Scientist: The target is the single-stranded DNA-binding protein from Rothia, possibly just one domain of it.

Target sequence: MTLAPIAGFIGTDIQMQDTETSTVARFRVGSTDRYRNAQGDWVERETFWVTCQAWGSLARRIHREVKKGDGVLLLGRWEQSNYEQDGQRKSARFVTVEHIGLDMAIPDRTERQAAPPTQPPAQQEAAPAANAEVENPL

Starting binder sequence: SEEEEEEEEDAQELIDLYVMLGYFKRLLKKAEGGGGDERQKQLRELIQYTKKQIKELKERMKRRREAAEAAQ

A model of the two together, with the target as the first chain:
């Protein structure tokens, strides 16, 4: 099975579940595609949000080293969850991360200090144009 | 507004927690069908932790709504 590539920005704080026997990190990545229009201008498409999780030592490294606003490249596996909320059956997809790194094509937070980080859809997004992706991961 | 943004953030976090809960429960059911005791223990602990987080988040959202109603 091939891993799914995702490129984007960390839009949330890294949430940790740390039990005696397990460590899980959870975060959301915003992926925004760009294209050049007929006038030669770069135009952004709507941001696609992906919930991601990581396990064990990878989760701990992510929590320590990666922060909201960082540009990342990751490879992971799509998962599906069937769940119930308020008496209604629902489903959602998320990614289990296997490999992740800081995207060197994105200026680091110090260089981007004037641009706020992109946030998940439940918050107003920071200007995602500053960190556009050239890939369409989904 | 800040209060609307906080409510939206909490609502999304609550969804994420329910999503994880459903996933861990599915993994536990599969592990009970042939998995080892250690994996089952890990999943039961994650489920319990996730349920606790859901409860705490719902309580925070309730308190915020009650405070907003009292200020009107």
């Amino acid at each position: 099975m091939t891993l799914a590539p995702i490129a984007g920005f960390i839009g949330t704080d890294i949430q940790m579940q740390d039990t005696e026997t397990s460590t899980v990190a959870r975060f959301r990545v915003g992926s925004t595609d760009r294209y050049r229009n007929a006038q030669g201008d770069w135009v952004e498409r709507e941001t696609f949000w992906v919930t991601c999780q990581a396990w064990g030592s990878l989760a701990r490294r992510i929590h320590r080293e990666v922060k909201k606003g960082d540009g990342v490249l990751l490879l992971g596996r799509w998962e599906q969850s069937n769940y119930e909320q308020d008496g209604q059956r629902k489903s959602a997809r998320f990614v289990t991360v296997e490999h992740i790194g800081l995207d060197m094509a994105i200026p680091d937070r110090t260089e981007r200090q004037a641009a706020p980080p992109t946030q998940p859809p439940a918050q107003q997004e920071a200007a995602p144009a500053a960190n556009a992706e050239v890939e369409n991961p989904l | 507004s800040e209060e609307e943004e906080e409510e939206e953030e909490d609502a999304q976090e609550l969804i994420d927690l329910y999503v994880m809960l459903g996933y861990f429960k599915r993994l536990l059911k599969k592990a009970e069908g042939g998995g080892g005791d250690e994996r089952q223990k890990q999943l039961r602990e994650l489920i319990q932790y996730t349920k606790k987080q859901i409860k705490e988040l719902k309580e925070r959202m309730k308190r915020r709504r009650e405070a907003a109603e009292a200020a009107q």

Colleague: Every structure and outcome here is a computational prediction, not an assay result.

Scientist: The first trial changes binder Glu13 to Ile, in helix 1. What happens?

Colleague: It is predicted to bind worse, so we keep the starting sequence as the working design. Glu13 forms a salt bridge with target Arg26, while Ile finds no lasting partner. Binder Asp16 also loses contact with Arg26. A branched hydrophobic group may sit poorly beside that charge.

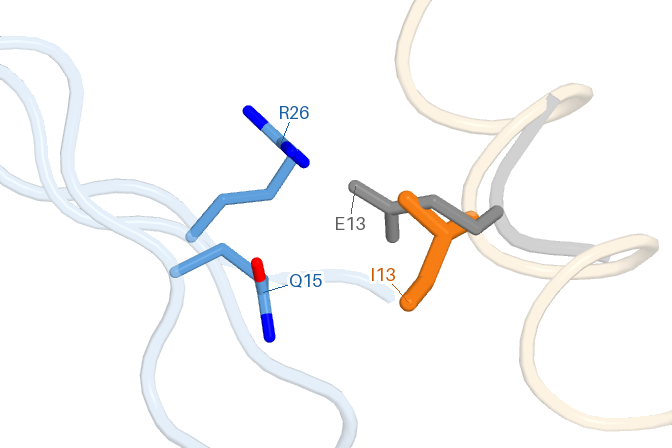
Glu13 to Ile near target Gln15 and Arg26, with the old side chain gray, the new one orange and target residues blue. Only one of the repeated predictions is pictured each time, with dashes for its possible hydrogen bonds; the description keeps to bonds found in a majority of the models.

Scientist: What about Phe24 to Glu, in the same helix?

Colleague: That is predicted to be strongly deleterious. Phe24 rests against target Trp55, and with Glu the complex has no reliable modelled arrangement. Replacing an aromatic ring with a charge probably removes an important hydrophobic anchor.

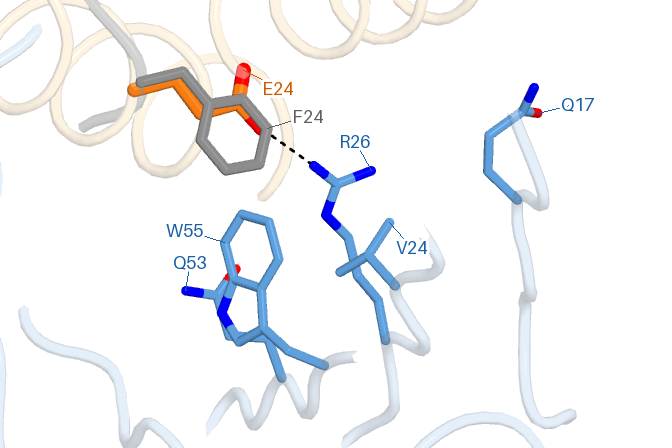
Phe24 to Glu, with target Val24, Gln53 and Trp55.

Scientist: And Val19 to Met, also in helix 1?

Colleague: The modelled interaction gets stronger, and this becomes the working design. Like Val, Met touches target Tyr83, Ala92 and Phe94 and makes a backbone hydrogen bond to Ser81. It also reaches target Thr51, suggesting that the longer, flexible chain fills space Val leaves empty.

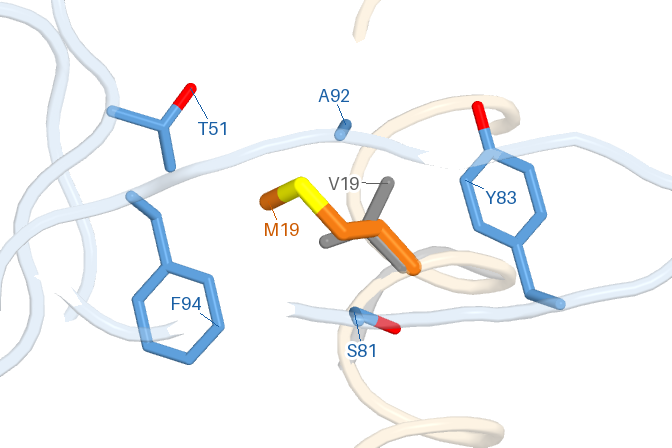
Val19 to Met among target Thr51, Tyr83, Ala92 and Phe94.

Scientist: In helix 2, how does Tyr49 to Ser fare?

Colleague: It is computed to be favorable and is carried forward alongside Met19. Tyr lies against target Gln17 and Thr19, whereas Ser touches Gln17 and hydrogen bonds to it. Binder Leu46 gains a backbone hydrogen bond to Gln17 as binder Gln53 loses its bond there. In helix 1, Asp16 shifts from target Arg26 to Thr51, and Leu17 meets Arg26. The smaller residue may let the binder settle more snugly.

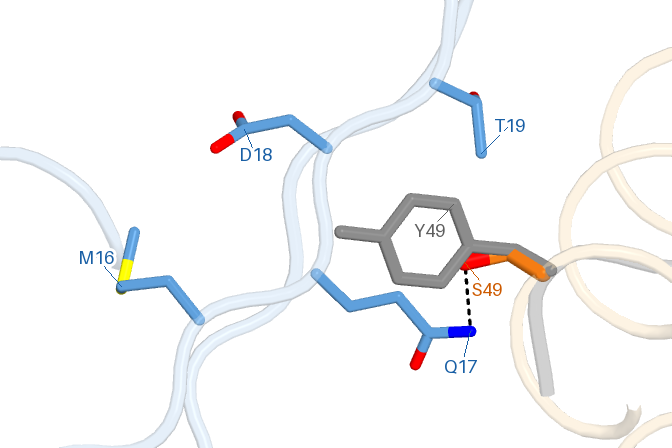
Tyr49 to Ser beside target Gln17 and Thr19.

Scientist: Back in helix 1, what does Ile15 to Asp do?

Colleague: It is predicted to be neutral, so Ile stays. Ile only grazes target Tyr83 and Gln85, while Asp hydrogen bonds to Tyr83 and forms a salt bridge with target Lys90. Contacts appear elsewhere too, including a salt bridge from binder Glu9 to target Lys68. Such pairings may barely repay the cost of shedding water.

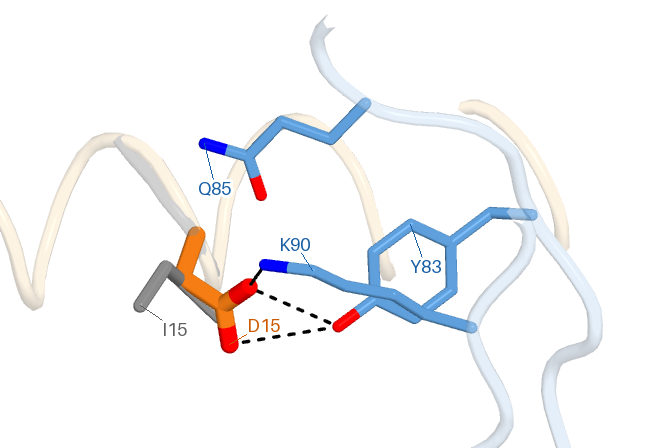
Ile15 to Asp near target Tyr83, Gln85 and Lys90.

Scientist: How about Leu17 to Tyr, on that helix?

Colleague: It underperforms in silico. Both side chains lean on target Arg26, but with Tyr, binder Asp16 moves off target Thr51 and back against Arg26. The larger ring may disturb how its neighbor sits.

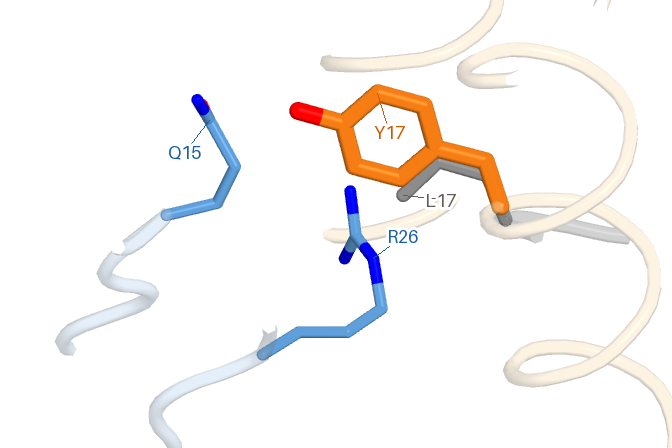
Leu17 to Tyr beside target Gln15 and Arg26.

Scientist: Suppose we change the binder's Gln53 to Lys, in helix 2?

Colleague: Predicted binding is about the same, and Gln remains. Either side chain hydrogen bonds to the backbone of target Met16, so Lys appears able to do the same job. It adds contact with target Gln17, while binder Leu17 loses touch with Arg26.

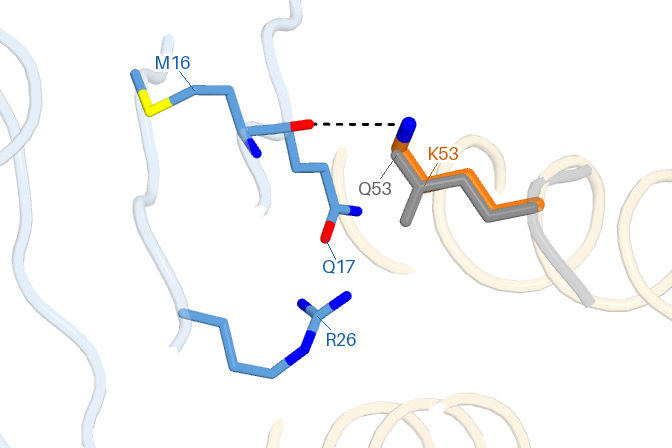
Binder Gln53 to Lys near target Met16, Gln17 and Arg26.

Scientist: And Glu45 to Asp, on the same helix?

Colleague: The edit is computed to be neutral and is not adopted. Glu hydrogen bonds to target Thr19 and Thr21, but lies near the like charge of target Glu20. The shorter Asp still touches Thr19 and bonds to Thr21, while binder Leu46 and Ser49 lose some contacts with target Gln17. Reduced repulsion might offset those losses.

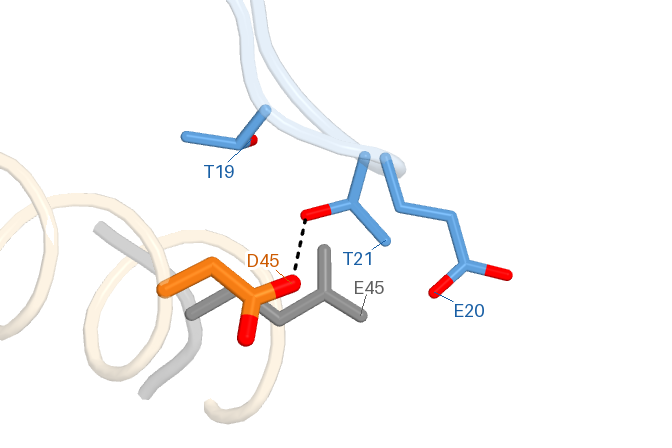
Glu45 to Asp by target Thr19, Glu20 and Thr21.

Scientist: What comes of Lys55 to Ala, further along helix 2?

Colleague: The modelled interaction is essentially unchanged, so Lys stays. Neither residue makes lasting contact with the target, and both suit a helix.

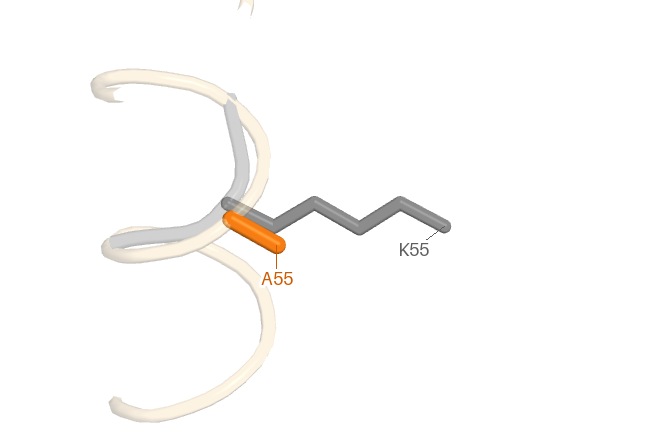
Lys55 to Ala, with no target residue close enough to draw.

Scientist: What about Tyr23 to Met, in helix 1?

Colleague: It is predicted to bind far worse. Tyr lies against target Glu79 and Phe94, with a backbone hydrogen bond to Ser81. Met keeps the latter two but trades Glu79 for target Gln53, and helix 2 loses some contacts with target Gln17. A new salt bridge from binder Lys58 to target Asp86 does not compensate. The broad, rigid ring probably fits these strands in a way a flexible chain cannot.

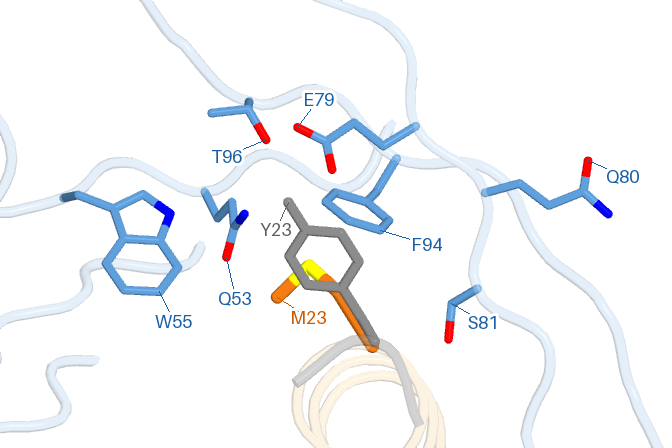
Tyr23 to Met, with target Gln53, Glu79, Ser81 and Phe94.

Scientist: How does Gln42 to Glu do, in helix 2?

Colleague: It is predicted to be neutral, leaving the working design as it is. Gln just brushes target Thr21 and Ser22, and Glu rests against Thr21. This loop seems to tolerate a charge on a side chain of similar size.

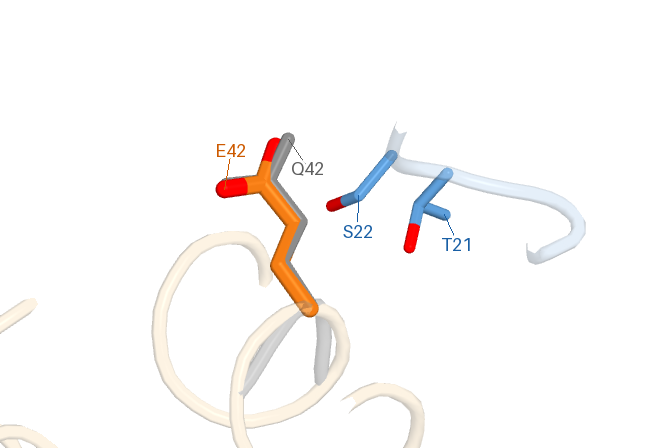
Gln42 to Glu beside target Thr21 and Ser22.

Scientist: And Asp16 to Arg, in helix 1?

Colleague: That is computed to be highly unfavorable. Asp sits against target Thr51 and hydrogen bonds to it, while the Arg variant yields no dependable placement on the target. A long, positive side chain plausibly meets both crowding and repulsion near target Arg26 and Arg28.

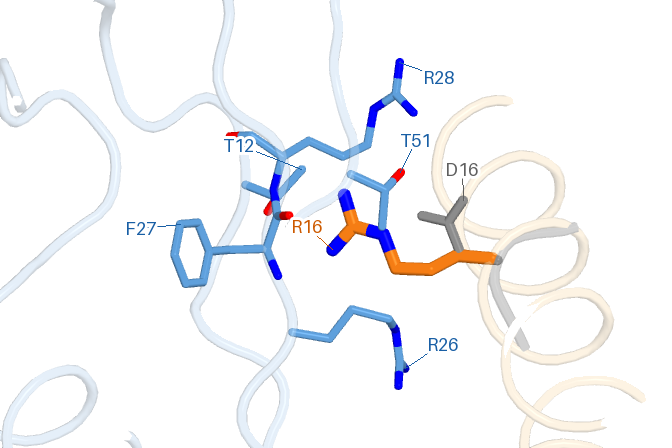
Asp16 to Arg, laid onto the working design's pose, with target Arg26, Arg28 and Thr51.

Scientist: What does Glu13 to Gly do?

Colleague: Predicted binding hardly moves, and Glu is retained. Gly gives up the salt bridge to target Arg26, and helix 2 loses some contact with target Gln17. The bridge therefore looks dispensable. The earlier setback may reflect Ile itself, though that trial used the starting sequence.

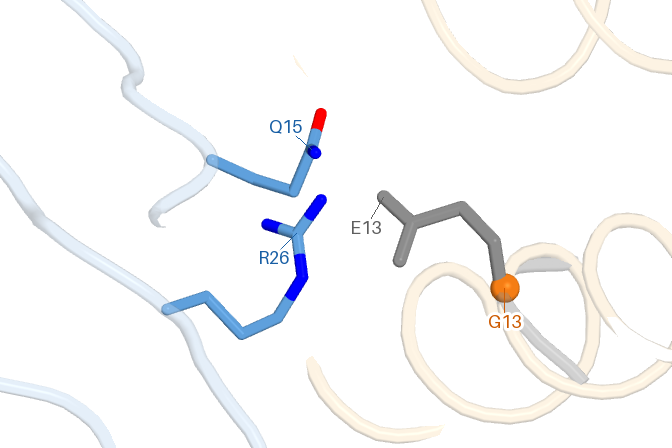
Glu13 to Gly near target Gln15 and Arg26.

Scientist: What about Asp16 to Tyr?

Colleague: The modelled interaction gets much weaker. Tyr touches target Arg26 and Thr51 but lacks Asp's hydrogen bond to Thr51, and binder Leu17 loses contact with Arg26. As with Arg, added bulk and loss of the negative charge are likely causes.

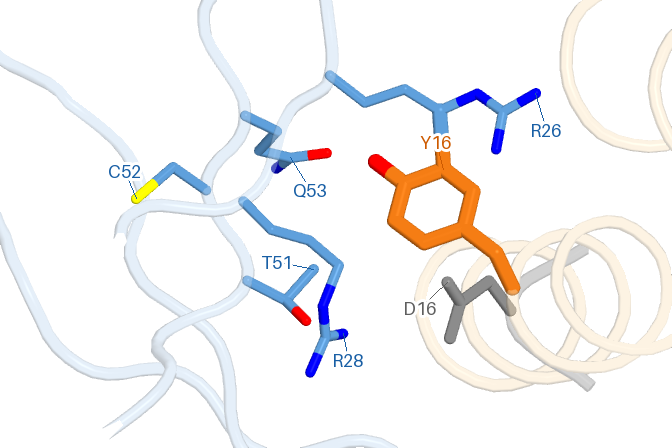
Asp16 to Tyr among target Arg26, Arg28 and Thr51.

Scientist: And Asp16 to Asn?

Colleague: It is predicted to be deleterious, though less so than Arg or Tyr. Asn keeps the hydrogen bond to target Thr51 but not the close packing. Target Arg26 loses binder Leu17 and gains a hydrogen bond from binder Gln53. Since Asn nearly matches Asp in size, the charge itself probably matters beside the target's arginines.

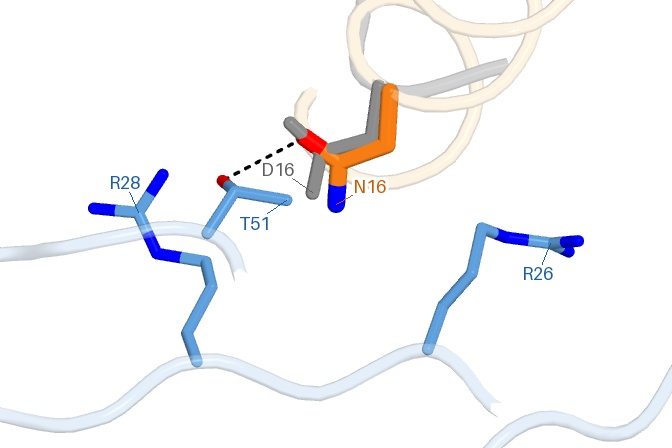
Asp16 to Asn, with target Arg26, Arg28 and Thr51.

Scientist: How does Gln42 to Tyr compare?

Colleague: It is predicted to bind worse. Where Gln only skims the target loop, Tyr presses against Thr21 and reaches target Trp55. Binder Leu46 and Ser49 lose contacts with target Gln17, but the same losses accompany the neutral Asp45, so the contacts do not fully explain this. With Glu tolerated here, bulk is a possible cause.

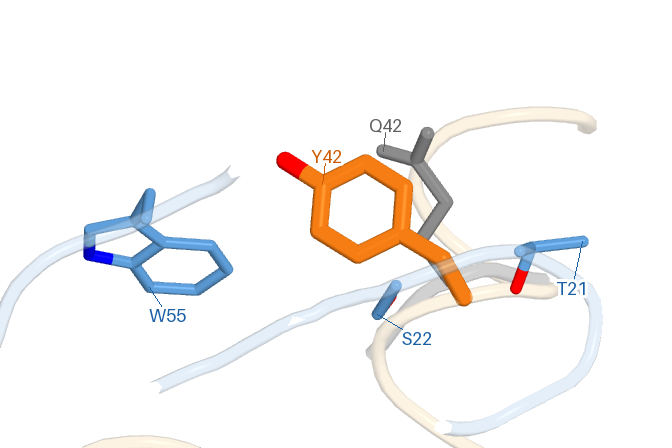
Gln42 to Tyr near target Thr21, Ser22 and Trp55.

Scientist: And Glu38 to Ser, in helix 2?

Colleague: It is computed to be neutral and is not kept. Neither side chain engages the target steadily, so there is probably little to gain or lose.

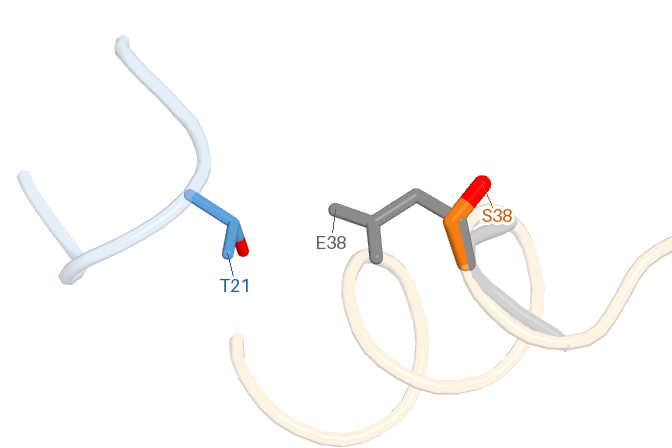
Glu38 to Ser near target Thr21.

Scientist: Which design comes out best overall?

Colleague: The one combining Val19 to Met and Tyr49 to Ser. It is predicted to bind far better than the starting design, with a confidently modelled interface.

Final binder sequence: SEEEEEEEEDAQELIDLYMMLGYFKRLLKKAEGGGGDERQKQLRELIQSTKKQIKELKERMKRRREAAEAAQ

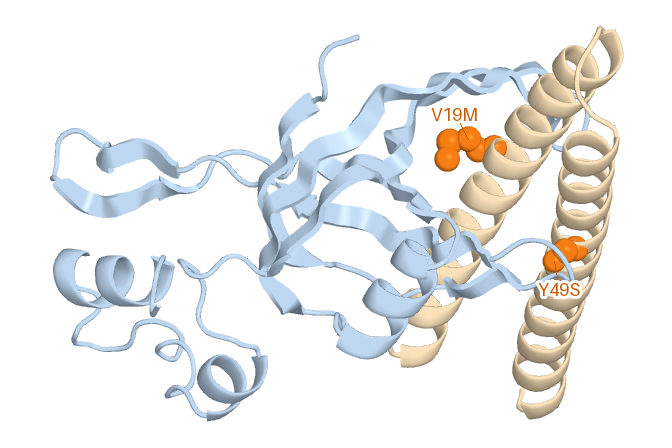
The final complex, with the target pale blue, the binder pale orange and the side chains that differ from the start as orange spheres.

Scientist: So what does this target want from a binder?

Colleague: In helix 1, the predictions favor hydrophobic side chains against the target's strands: a long, flexible Met19 reaching from Thr51 to Phe94, an aromatic Tyr23 on Glu79 and Phe94, and Phe24 on Trp55. Beside them, they favor a short, negative Asp16 at target Thr51, near the arginines. Binder Tyr18 and Met20 also line this interface, though neither is varied.

In helix 2, they favor a small, polar Ser49 at target Gln17, accompanied by the unvaried Leu46 and Thr50. Binder positions 45 and 53 accept related polar side chains, and positions 38 and 55 tolerate smaller ones.

The predictions argue against replacing Asp16 with a neutral, bulky or positive residue, removing the rings at binder positions 23 and 24, or placing Ile at 13 or Tyr at 17 or 42. Extra salt bridges at the margins bring no clear predicted gain.